# A nanobody on a helical face of an Evansella DUF2524 protein

The binder covers a mostly helical surface on a DUF2524 family protein from Evansella, where acidic, polar and hydrophobic side chains lie close together. Everything said here about structures and binding comes from computational prediction, with nothing measured.

Target sequence: MTNSNYLHGAVEQIQQVITNAEEQLLESKKVEHNNAEEYTSAQVELEEANMQLDRMIHSANPDQRDQLIRLQQQLHQLQNKMILGL

Starting nanobody: QVQLQESGGGLVQPGGSLTLSCAASGYQNGKTIIGWFRQAPGKENEGVAAIPDDDPIETYADSVKGRFTISRDNAKDTVYLRMNSLKPEDTAIYYCASLELSSDTPMIDDYWGQGTQVTVSS

Folding the sequences together gives this model.
């Protein structure tokens, strides 16, 4: 089913932010450590994406809302992992 | 200013239980994630468990899953770490920390308590 969704571009951007943060988390675990500034920037971008996602959830129809809530749960778990360094 | 105070540490035998408390105050605007960390002598600091302030999605290190539980009592501004089935390798200084995520600035502030000693020994 092809869905012309007003949120499609925003969801893709949020997923890219999540992917980058996951990469920074993996890089932080290497013996030859990565740049701490990049790790912090990823955490900031995640919270900016979270706030955007919050707004999208409030304006979404029921089908889109379910999808957005699941994405937000993934984002929150990643935020927790990054604070813990897991 | 965020202020954090840990309590509840002590000496227990293997298989025993302890509950740590982290009293927290002075949260900034935005999102706060409270985490427990531990550091054993000669080892790196490691994350144990975390809980955000707005959605209680708990996250645990693999080494403590099923044995430790993090929870938050917002009425008391306190985060707890219930530790069951304690092992000698859980021996460490346990720190409560908060990560403050501001919606208005591209900055992250972290705040740490003074730590509480947990010793698991027969």
């Amino acid at each position: 089913m092809t869905n012309s969704n007003y949120l499609h571009g925003a969801v893709e951007q949020i997923q890219q932010v999540i992917t980058n943060a996951e990469e920074q988390l993996l890089e932080s675990k290497k013996v030859e450590h990565n740049n701490a500034e990049e790790y912090t920037s990823a955490q900031v971008e995640l919270e900016e994406a979270n706030m955007q996602l919050d707004r999208m959830i409030h304006s979404a129809n029921p089908d889109q809302r379910d999808q957005l809530i699941r994405l937000q749960q993934q984002l929150h778990q990643l935020q927790n992992k990054m604070i813990l360094g897991l | 200013q965020v202020q954090l105070q840990e309590s509840g540490g002590g000496l227990v035998q293997p298989g025993g239980s302890l509950t740590l408390s982290c009293a927290a105050s002075g949260y900034q605007n935005g999102k706060t994630i409270i985490g427990w960390f531990r550091q054993a002598p000669g080892k790196e600091n490691e994350g144990v468990a975390a809980i955000p302030d707005d959605d209680p999605i708990e996250t645990y290190a693999d080494s403590v899953k099923g044995r430790f539980t993090i929870s938050r009592d917002n009425a008391k501004d306190t985060v707890y770490l219930r530790m069951n089935s304690l092992k000698p390798e859980d021996t460490a200084i346990y720190y409560c920390a908060s990560l403050e995520l501001s919606s208005d600035t591209p900055m992250i502030d972290d705040y740490w308590g003074q730590g509480t000693q947990v010793t698991v020994s027969s």

Both chains are numbered sequentially, without an antibody numbering scheme. Replacements are always in the binder, and each mutant is made from and compared with the template, the best design so far.

## The patch around target Asn80 and Ile83

Introduced into this binder, A50N/T59D/I108L is a large predicted setback. In the template, binder Ala50 and Thr59 lie against target Asn80 and Leu84, Thr59 hydrogen-bonds to Asn80, and binder Ile108 rests on target Thr40, Gln43 and Val44. The mutant has no reliable pose. Polar groups beside Leu84 may be costly, but no single replacement can be blamed.

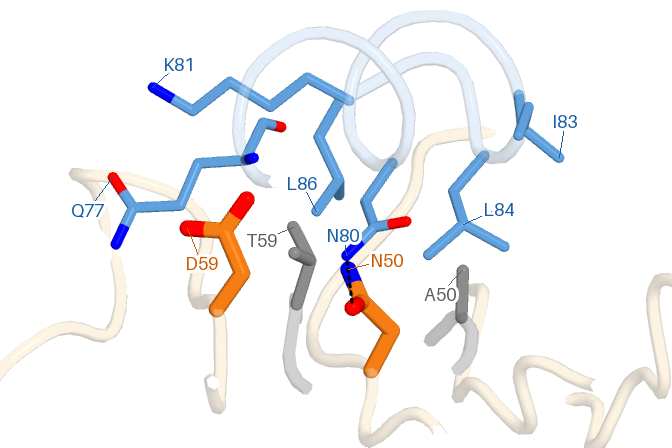
T59D and A50N near target Asn80 and Leu84, with old side chains gray, new ones orange and target residues blue. In every panel, a dashed line is a polar contact in that particular model; only those that persist from model to model count as bonds in the text.

If T59F is introduced, binding is expected to weaken sharply. No convincing complex emerges. Phenylalanine lacks the hydroxyl that can bond to target Asn80, and its ring may be too big for the space beside Leu84.

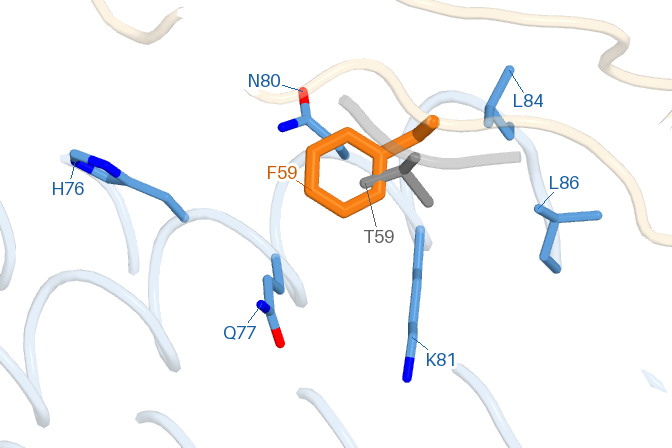
T59F beside target Gln77, Asn80 and Leu84.

I33N/A50M/L101Q/P106Y is likely a severe setback. Binder Ile33 normally touches target Gln79 and Ile83, Leu101 touches Glu47, and Pro106 grazes Val44. The mutant cannot be placed with confidence; lost hydrophobic surface or crowding at position 50 could be responsible.

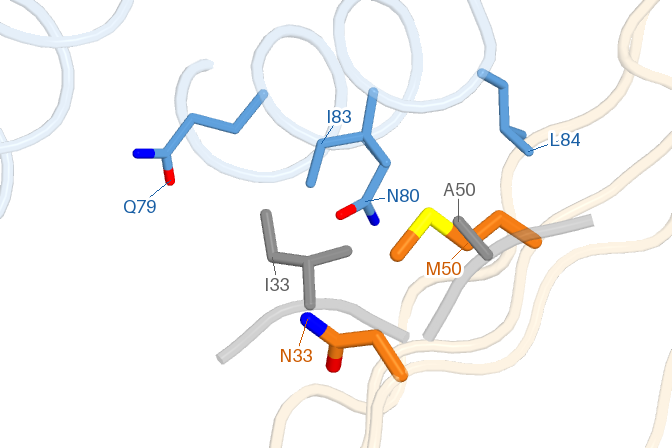
A50M and I33N near target Gln79, Asn80, Ile83 and Leu84.

L99D greatly weakens predicted binding. Binder Leu99, in CDR3, sits against target Ile83, and with aspartate there the pose becomes uncertain. Burying a carboxylate against hydrocarbon probably costs water contacts that nothing replaces.

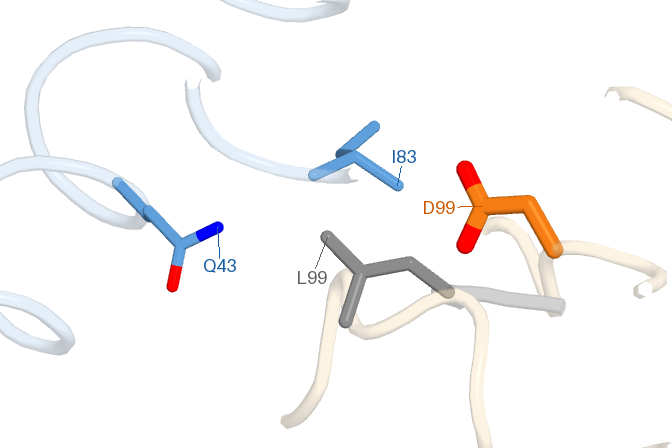
L99D with target Gln43 and Ile83.

Introduced together, T59I/L101R is a major setback for modelled binding. Again there is no dependable pose. Isoleucine keeps threonine's branching but drops the hydroxyl, which fits a need for hydrogen bonding to target Asn80, although the arginine replacing the leucine by target Glu47 could also be at fault.

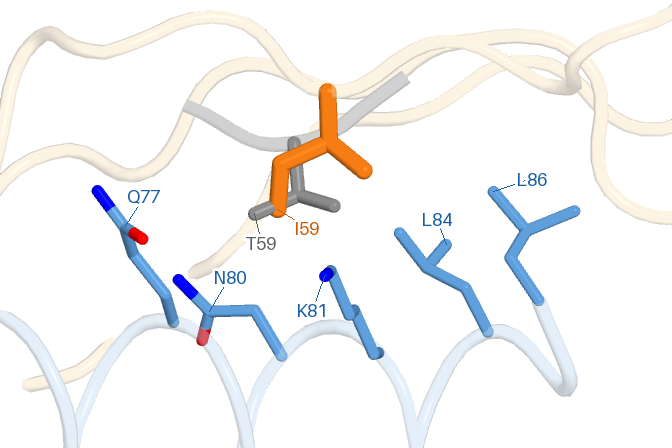
T59I near target Gln77, Asn80 and Leu84.

## CDR1 and its neighbouring loops

If K31R is introduced, predicted binding improves. Binder Lys31 touches target Glu47 and hydrogen-bonds to Gln79. Arginine keeps that bond, forms a salt bridge with Glu47 and reaches His76, while binder Pro52 gains contact with target Asn80. The broad guanidinium group seems better able to span these partners. This mutant becomes the template.

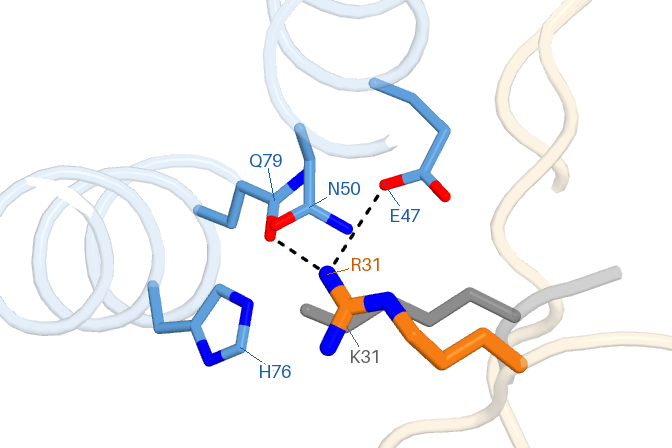
K31R among target Glu47, His76 and Gln79.

T59S/S102P/S103M/D104M is likely a setback. Binder Ser59 still bonds to target Asn80, but loses the bond to Gln77 and the contact with Leu84 that threonine makes in this template. In CDR3, Pro102 settles on target Val44 and Glu47, position 103 moves from Glu48 to Thr40, and Met104 reaches Gln43 and Ile83. Threonine's methyl group may matter, though the loop changes cloud that reading.

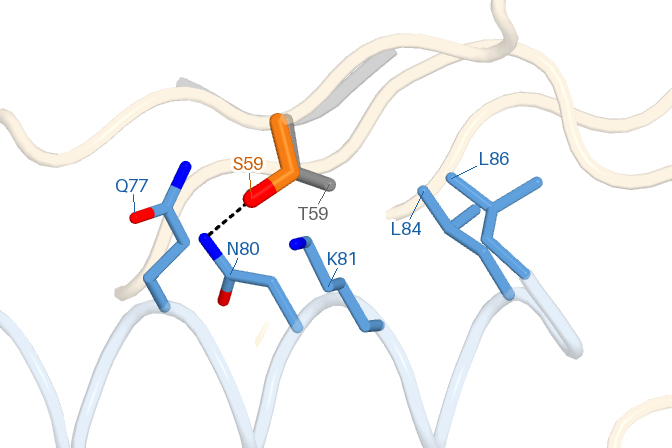
T59S near target Gln77, Asn80 and Leu84.

T32I/I33V strengthens predicted binding and is carried forward. Binder position 32 makes no lasting contact before or after, and Val33 touches target Ile83 as isoleucine did. The gains lie elsewhere, with binder Leu101 reaching target Gln79 and Ser103 reaching Glu47, so the pair may help indirectly by adjusting how the loops sit.

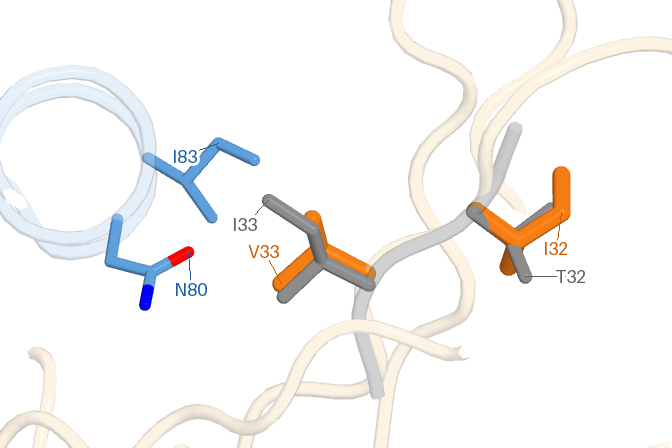
I33V and T32I with target Asn80 and Ile83.

Introduced into this template, L101Y/I108V is a predicted setback. Binder Tyr101 covers the same target residues as leucine, Glu47, Gln79 and Ile83, and position 108 stays clear of the target. Binder Ser103 loses its contact with Glu47, but otherwise the contacts explain little.

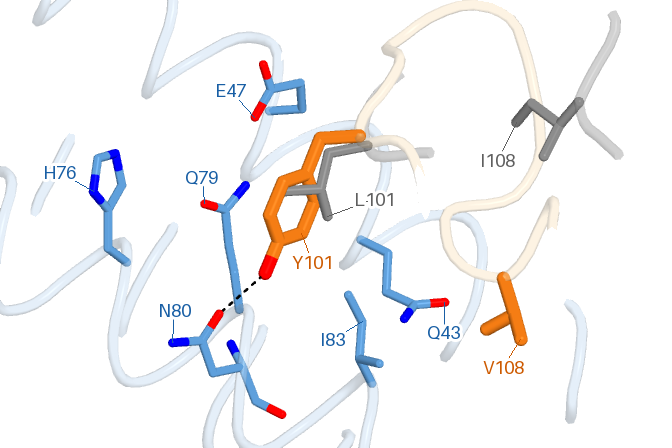
L101Y and I108V with target Gln43, Glu47, Gln79 and Ile83.

If P52K/L101V/S102I/S103G is introduced, binding is expected to fall steeply. The template has binder Pro52 on target Asn80, Leu101 spanning Glu47 to Ile83, Ser102 skimming Val44, and Ser103 on Glu47 and Glu48. The mutant finds no trustworthy pose, perhaps because two contacting loops change shape at once.

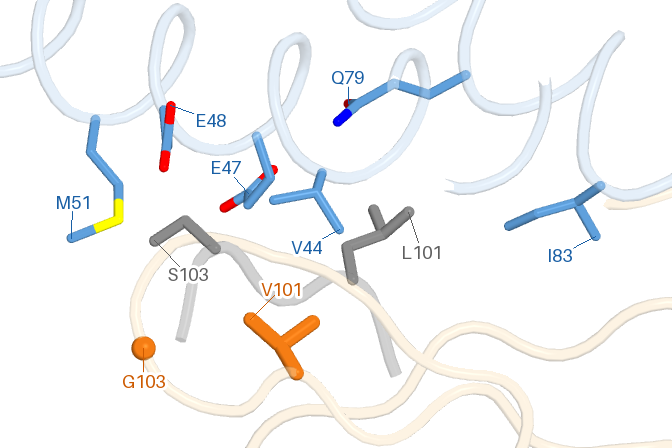
L101V and S103G, overlaid on the template's pose, near target Glu47, Glu48 and Ile83.

V33T is likely a large setback. Threonine still touches target Ile83, though binder Ser103 loses Glu47. Valine and threonine are nearly the same shape, so the probable cost is a hydroxyl against a hydrophobic neighbour. A contact can survive while its chemistry worsens.

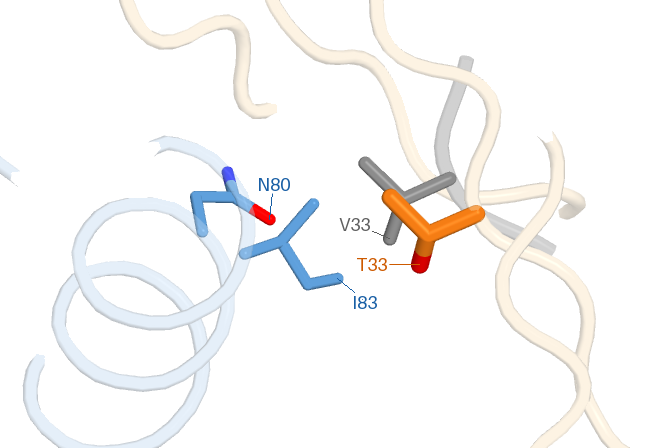
V33T beside target Asn80 and Ile83.

## The stretch from target Gln43 to Asp54

G30R/L101Y/P106R strengthens modelled binding and becomes the template. Binder Gly30 and Pro106 had no persistent contacts. Now Arg30 forms salt bridges with target Glu47 and Asp54 and lies against Met51, while Arg106 pairs with Glu48. Tyr101 leaves Gln79 and Ile83 to cover Glu47, Glu48 and Met51, hydrogen-bonding to Glu48.

The pose shifts: binder Arg31 gives up Glu47, Ile32 moves onto it, and Val33 gains target Asn80. Charge complementarity is a plausible explanation, but the three replacements share the credit. Tyr101 also appeared in a less favorable mutant, so its value may depend on its neighbours.

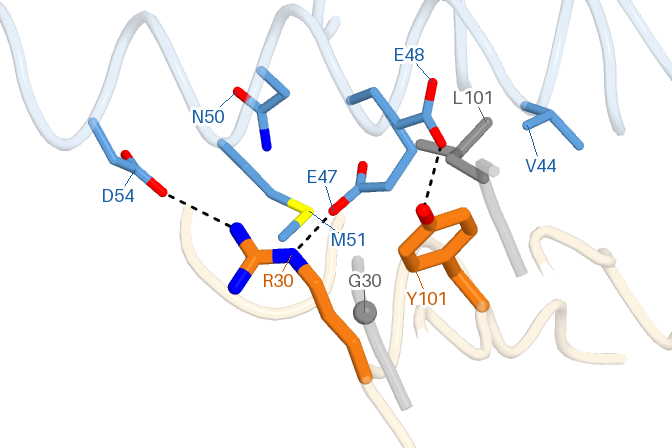
L101Y and G30R near target Glu47, Glu48, Met51 and Asp54, with the earlier binder overlaid on the mutant's pose.

Introduced here, R30S/D55E/E58N/L99F is a large setback for predicted binding. Binder Ser30 makes none of the arginine's contacts. Glu55 touches target His76 without aspartate's hydrogen bond, Asn58 loses a faint contact with Asn80, and Phe99 stays on Ile83. The pose moves too. The missing salt bridges are a reasonable suspect, though untested alone.

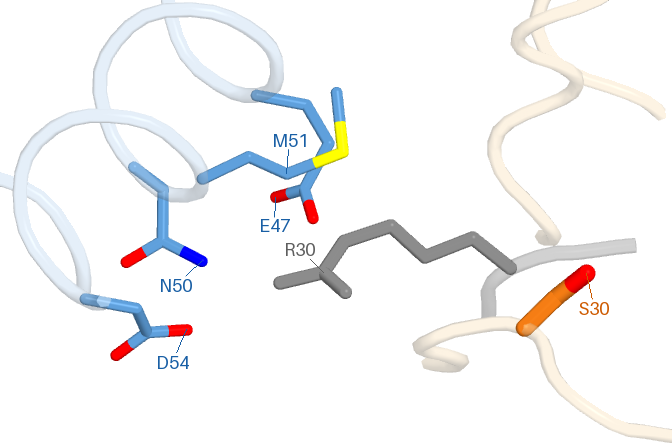
R30S near target Glu47, Met51 and Asp54.

If A50W/R106F is introduced, binding is predicted to weaken greatly. No credible pose remains. Tryptophan may overfill the space that binder Ala50 occupies against target Asn80 and Leu84, and phenylalanine cannot reproduce the salt bridge to Glu48.

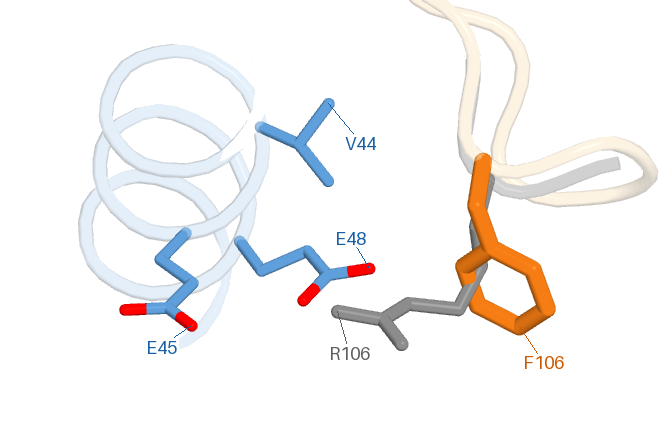
R106F, overlaid on the template's pose, near target Val44 and Glu48.

I108F is likely a serious setback. The ring keeps isoleucine's contacts with target Gln43 and Val44 and adds Glu47. However, binder Arg30 no longer lies against Glu47 and Met51, and Val33 loses target Asn80. Extra bulk here appears to unseat contacts elsewhere.

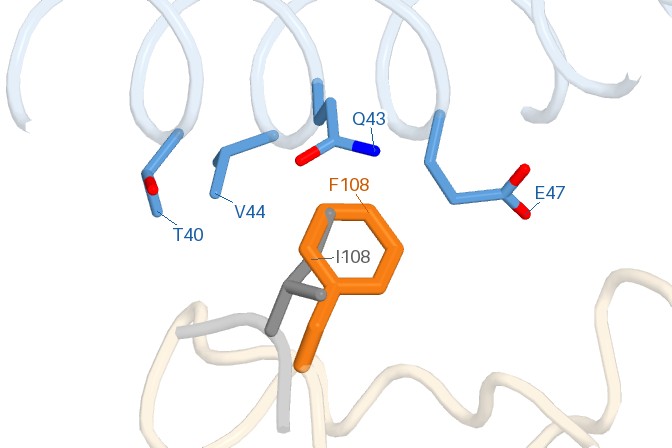
I108F with target Gln43, Val44 and Glu47.

I108V also weakens predicted binding sharply. The shorter side chain lets go of target Gln43 and Val44, and the pose shifts. Binder Arg31 retakes Glu47, while Arg30 loses Glu47 and Met51. In this template, isoleucine seems to help hold the binder's orientation.

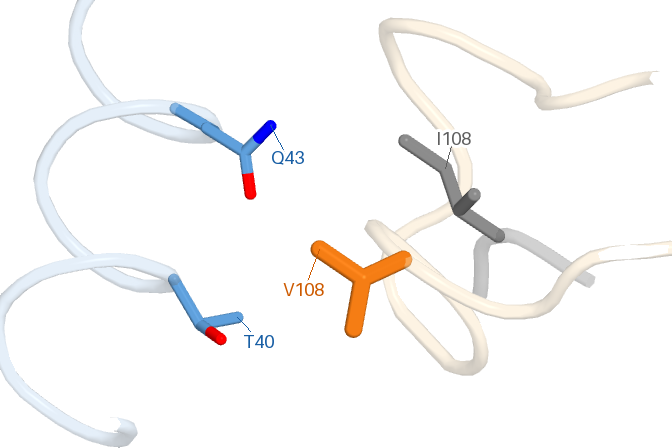
I108V with target Thr40 and Gln43, the earlier binder overlaid on the mutant's pose.

## CDR2 and the surrounding contacts

Introduced into this binder, P52N is predicted to be a neutral change. Proline rests on target His76 and Asn80, whereas asparagine hydrogen-bonds to the His76 backbone, Gln79 and, through its own backbone, Asn80. But binder Asp55 loses its bond to His76, and binder Asp54, while bonding to target Asn50, nears the like-charged Glu47. Gains and losses apparently cancel, and the template keeps proline.

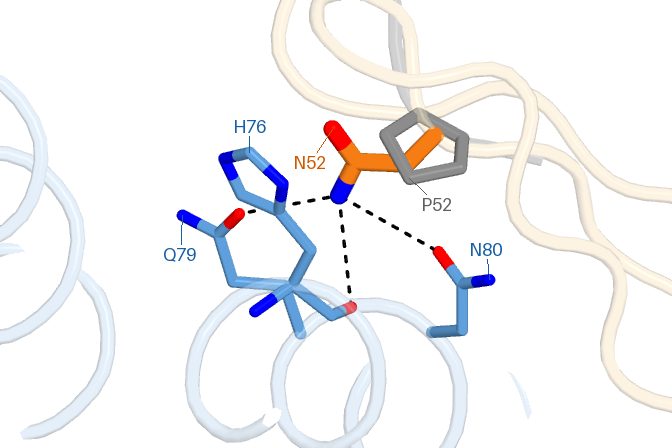
P52N among target His76, Gln79 and Asn80.

If I34M/D54S/D55S/I108V is introduced, binding is expected to improve. Binder Asp54 sat close to the target's own Asp54, and serine removes that like-charge pairing. Ser55 preserves the hydrogen bond to target His76, position 34 stays off the interface, and binder Ile32 gains target Gln79. Val108 now holds Gln43 and Val44, which it failed to do as a lone replacement. Reduced repulsion may let this pose tolerate valine, though no replacement's share is isolated. This mutant is the new template.

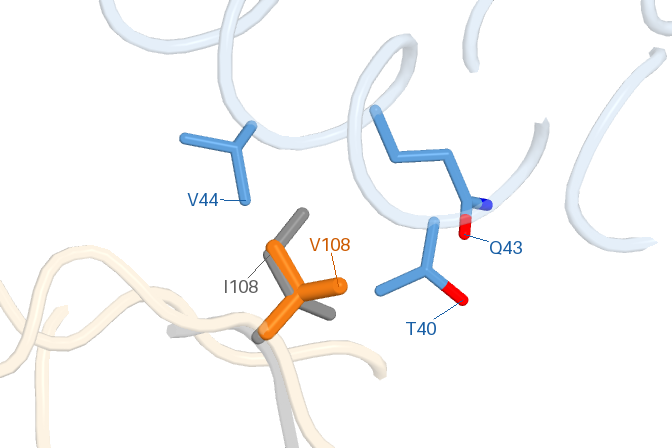
I108V with target Thr40, Gln43 and Val44.

I32V/A50V/L99F/Y101D is likely a large setback. Binder Asp101 puts negative charge beside target Glu47 and loses tyrosine's contacts with Glu48 and Met51. Val32 loses Glu47 and Gln79. Val50 still touches target Asn80 and Leu84, and Phe99 lies on Ile83, but binder Phe37 loses Leu84. Repulsion and disturbed packing may both contribute.

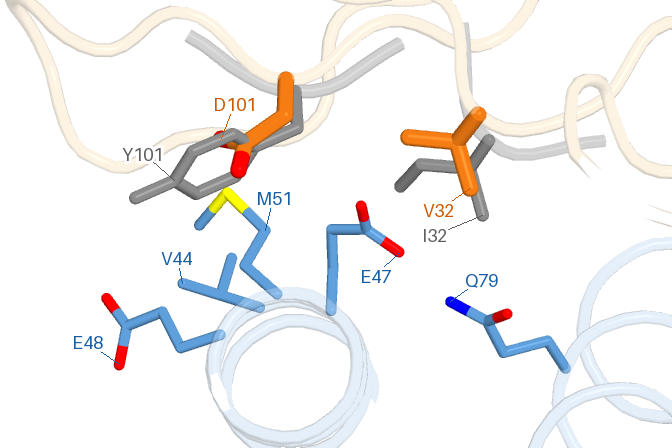
Y101D and I32V near target Glu47, Glu48, Met51 and Gln79.

## What this target wants from a binder

The best design overall is the template reached with I34M/D54S/D55S/I108V. It has a confidently modelled interface and is predicted to bind far better than the starting nanobody.

Best design: QVQLQESGGGLVQPGGSLTLSCAASGYQNRRIVMGWFRQAPGKENEGVAAIPDSSPIETYADSVKGRFTISRDNAKDTVYLRMNSLKPEDTAIYYCASLEYSSDTRMVDDYWGQGTQVTVSS

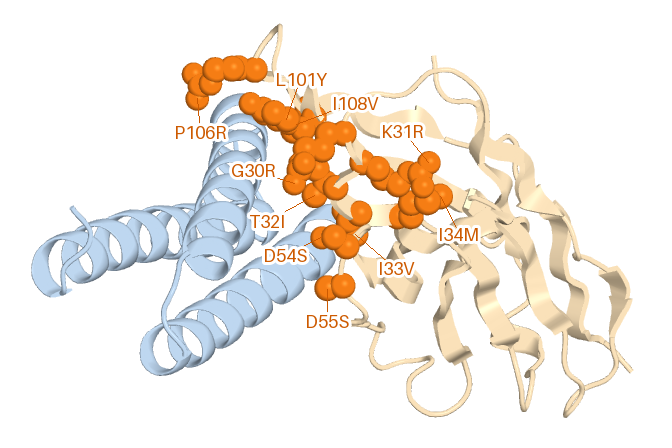
The final complex, with the target pale blue, the binder pale orange and side chains that differ from the start shown as orange spheres.

Around target Asn80, Ile83 and Leu84, the predictions favor a close, largely hydrophobic fit from binder Val33, Phe37 and a small Ala50, with Leu99 nearby. Binder Thr59 suits this patch by combining packing with hydrogen bonds to target Gln77 and Asn80. Binder Ile57 adds a backbone bond to Asn80, while Pro52 and Ser55 cover target His76.

Across target Glu47, Glu48, Met51 and Asp54, they favor positive charge and hydrogen-bond donors, supplied together by binder Arg30, Arg106 and Tyr101, with Ile32 packing alongside. Target Gln43 and Val44 suit a branched aliphatic residue at binder position 108, with the better size depending on the rest of the design.

The predictions argue against polar or charged groups at binder positions 33 and 99, aromatic bulk at 59 and 108, and, less directly, large residues at 50 and acidic ones facing the target's carboxylates.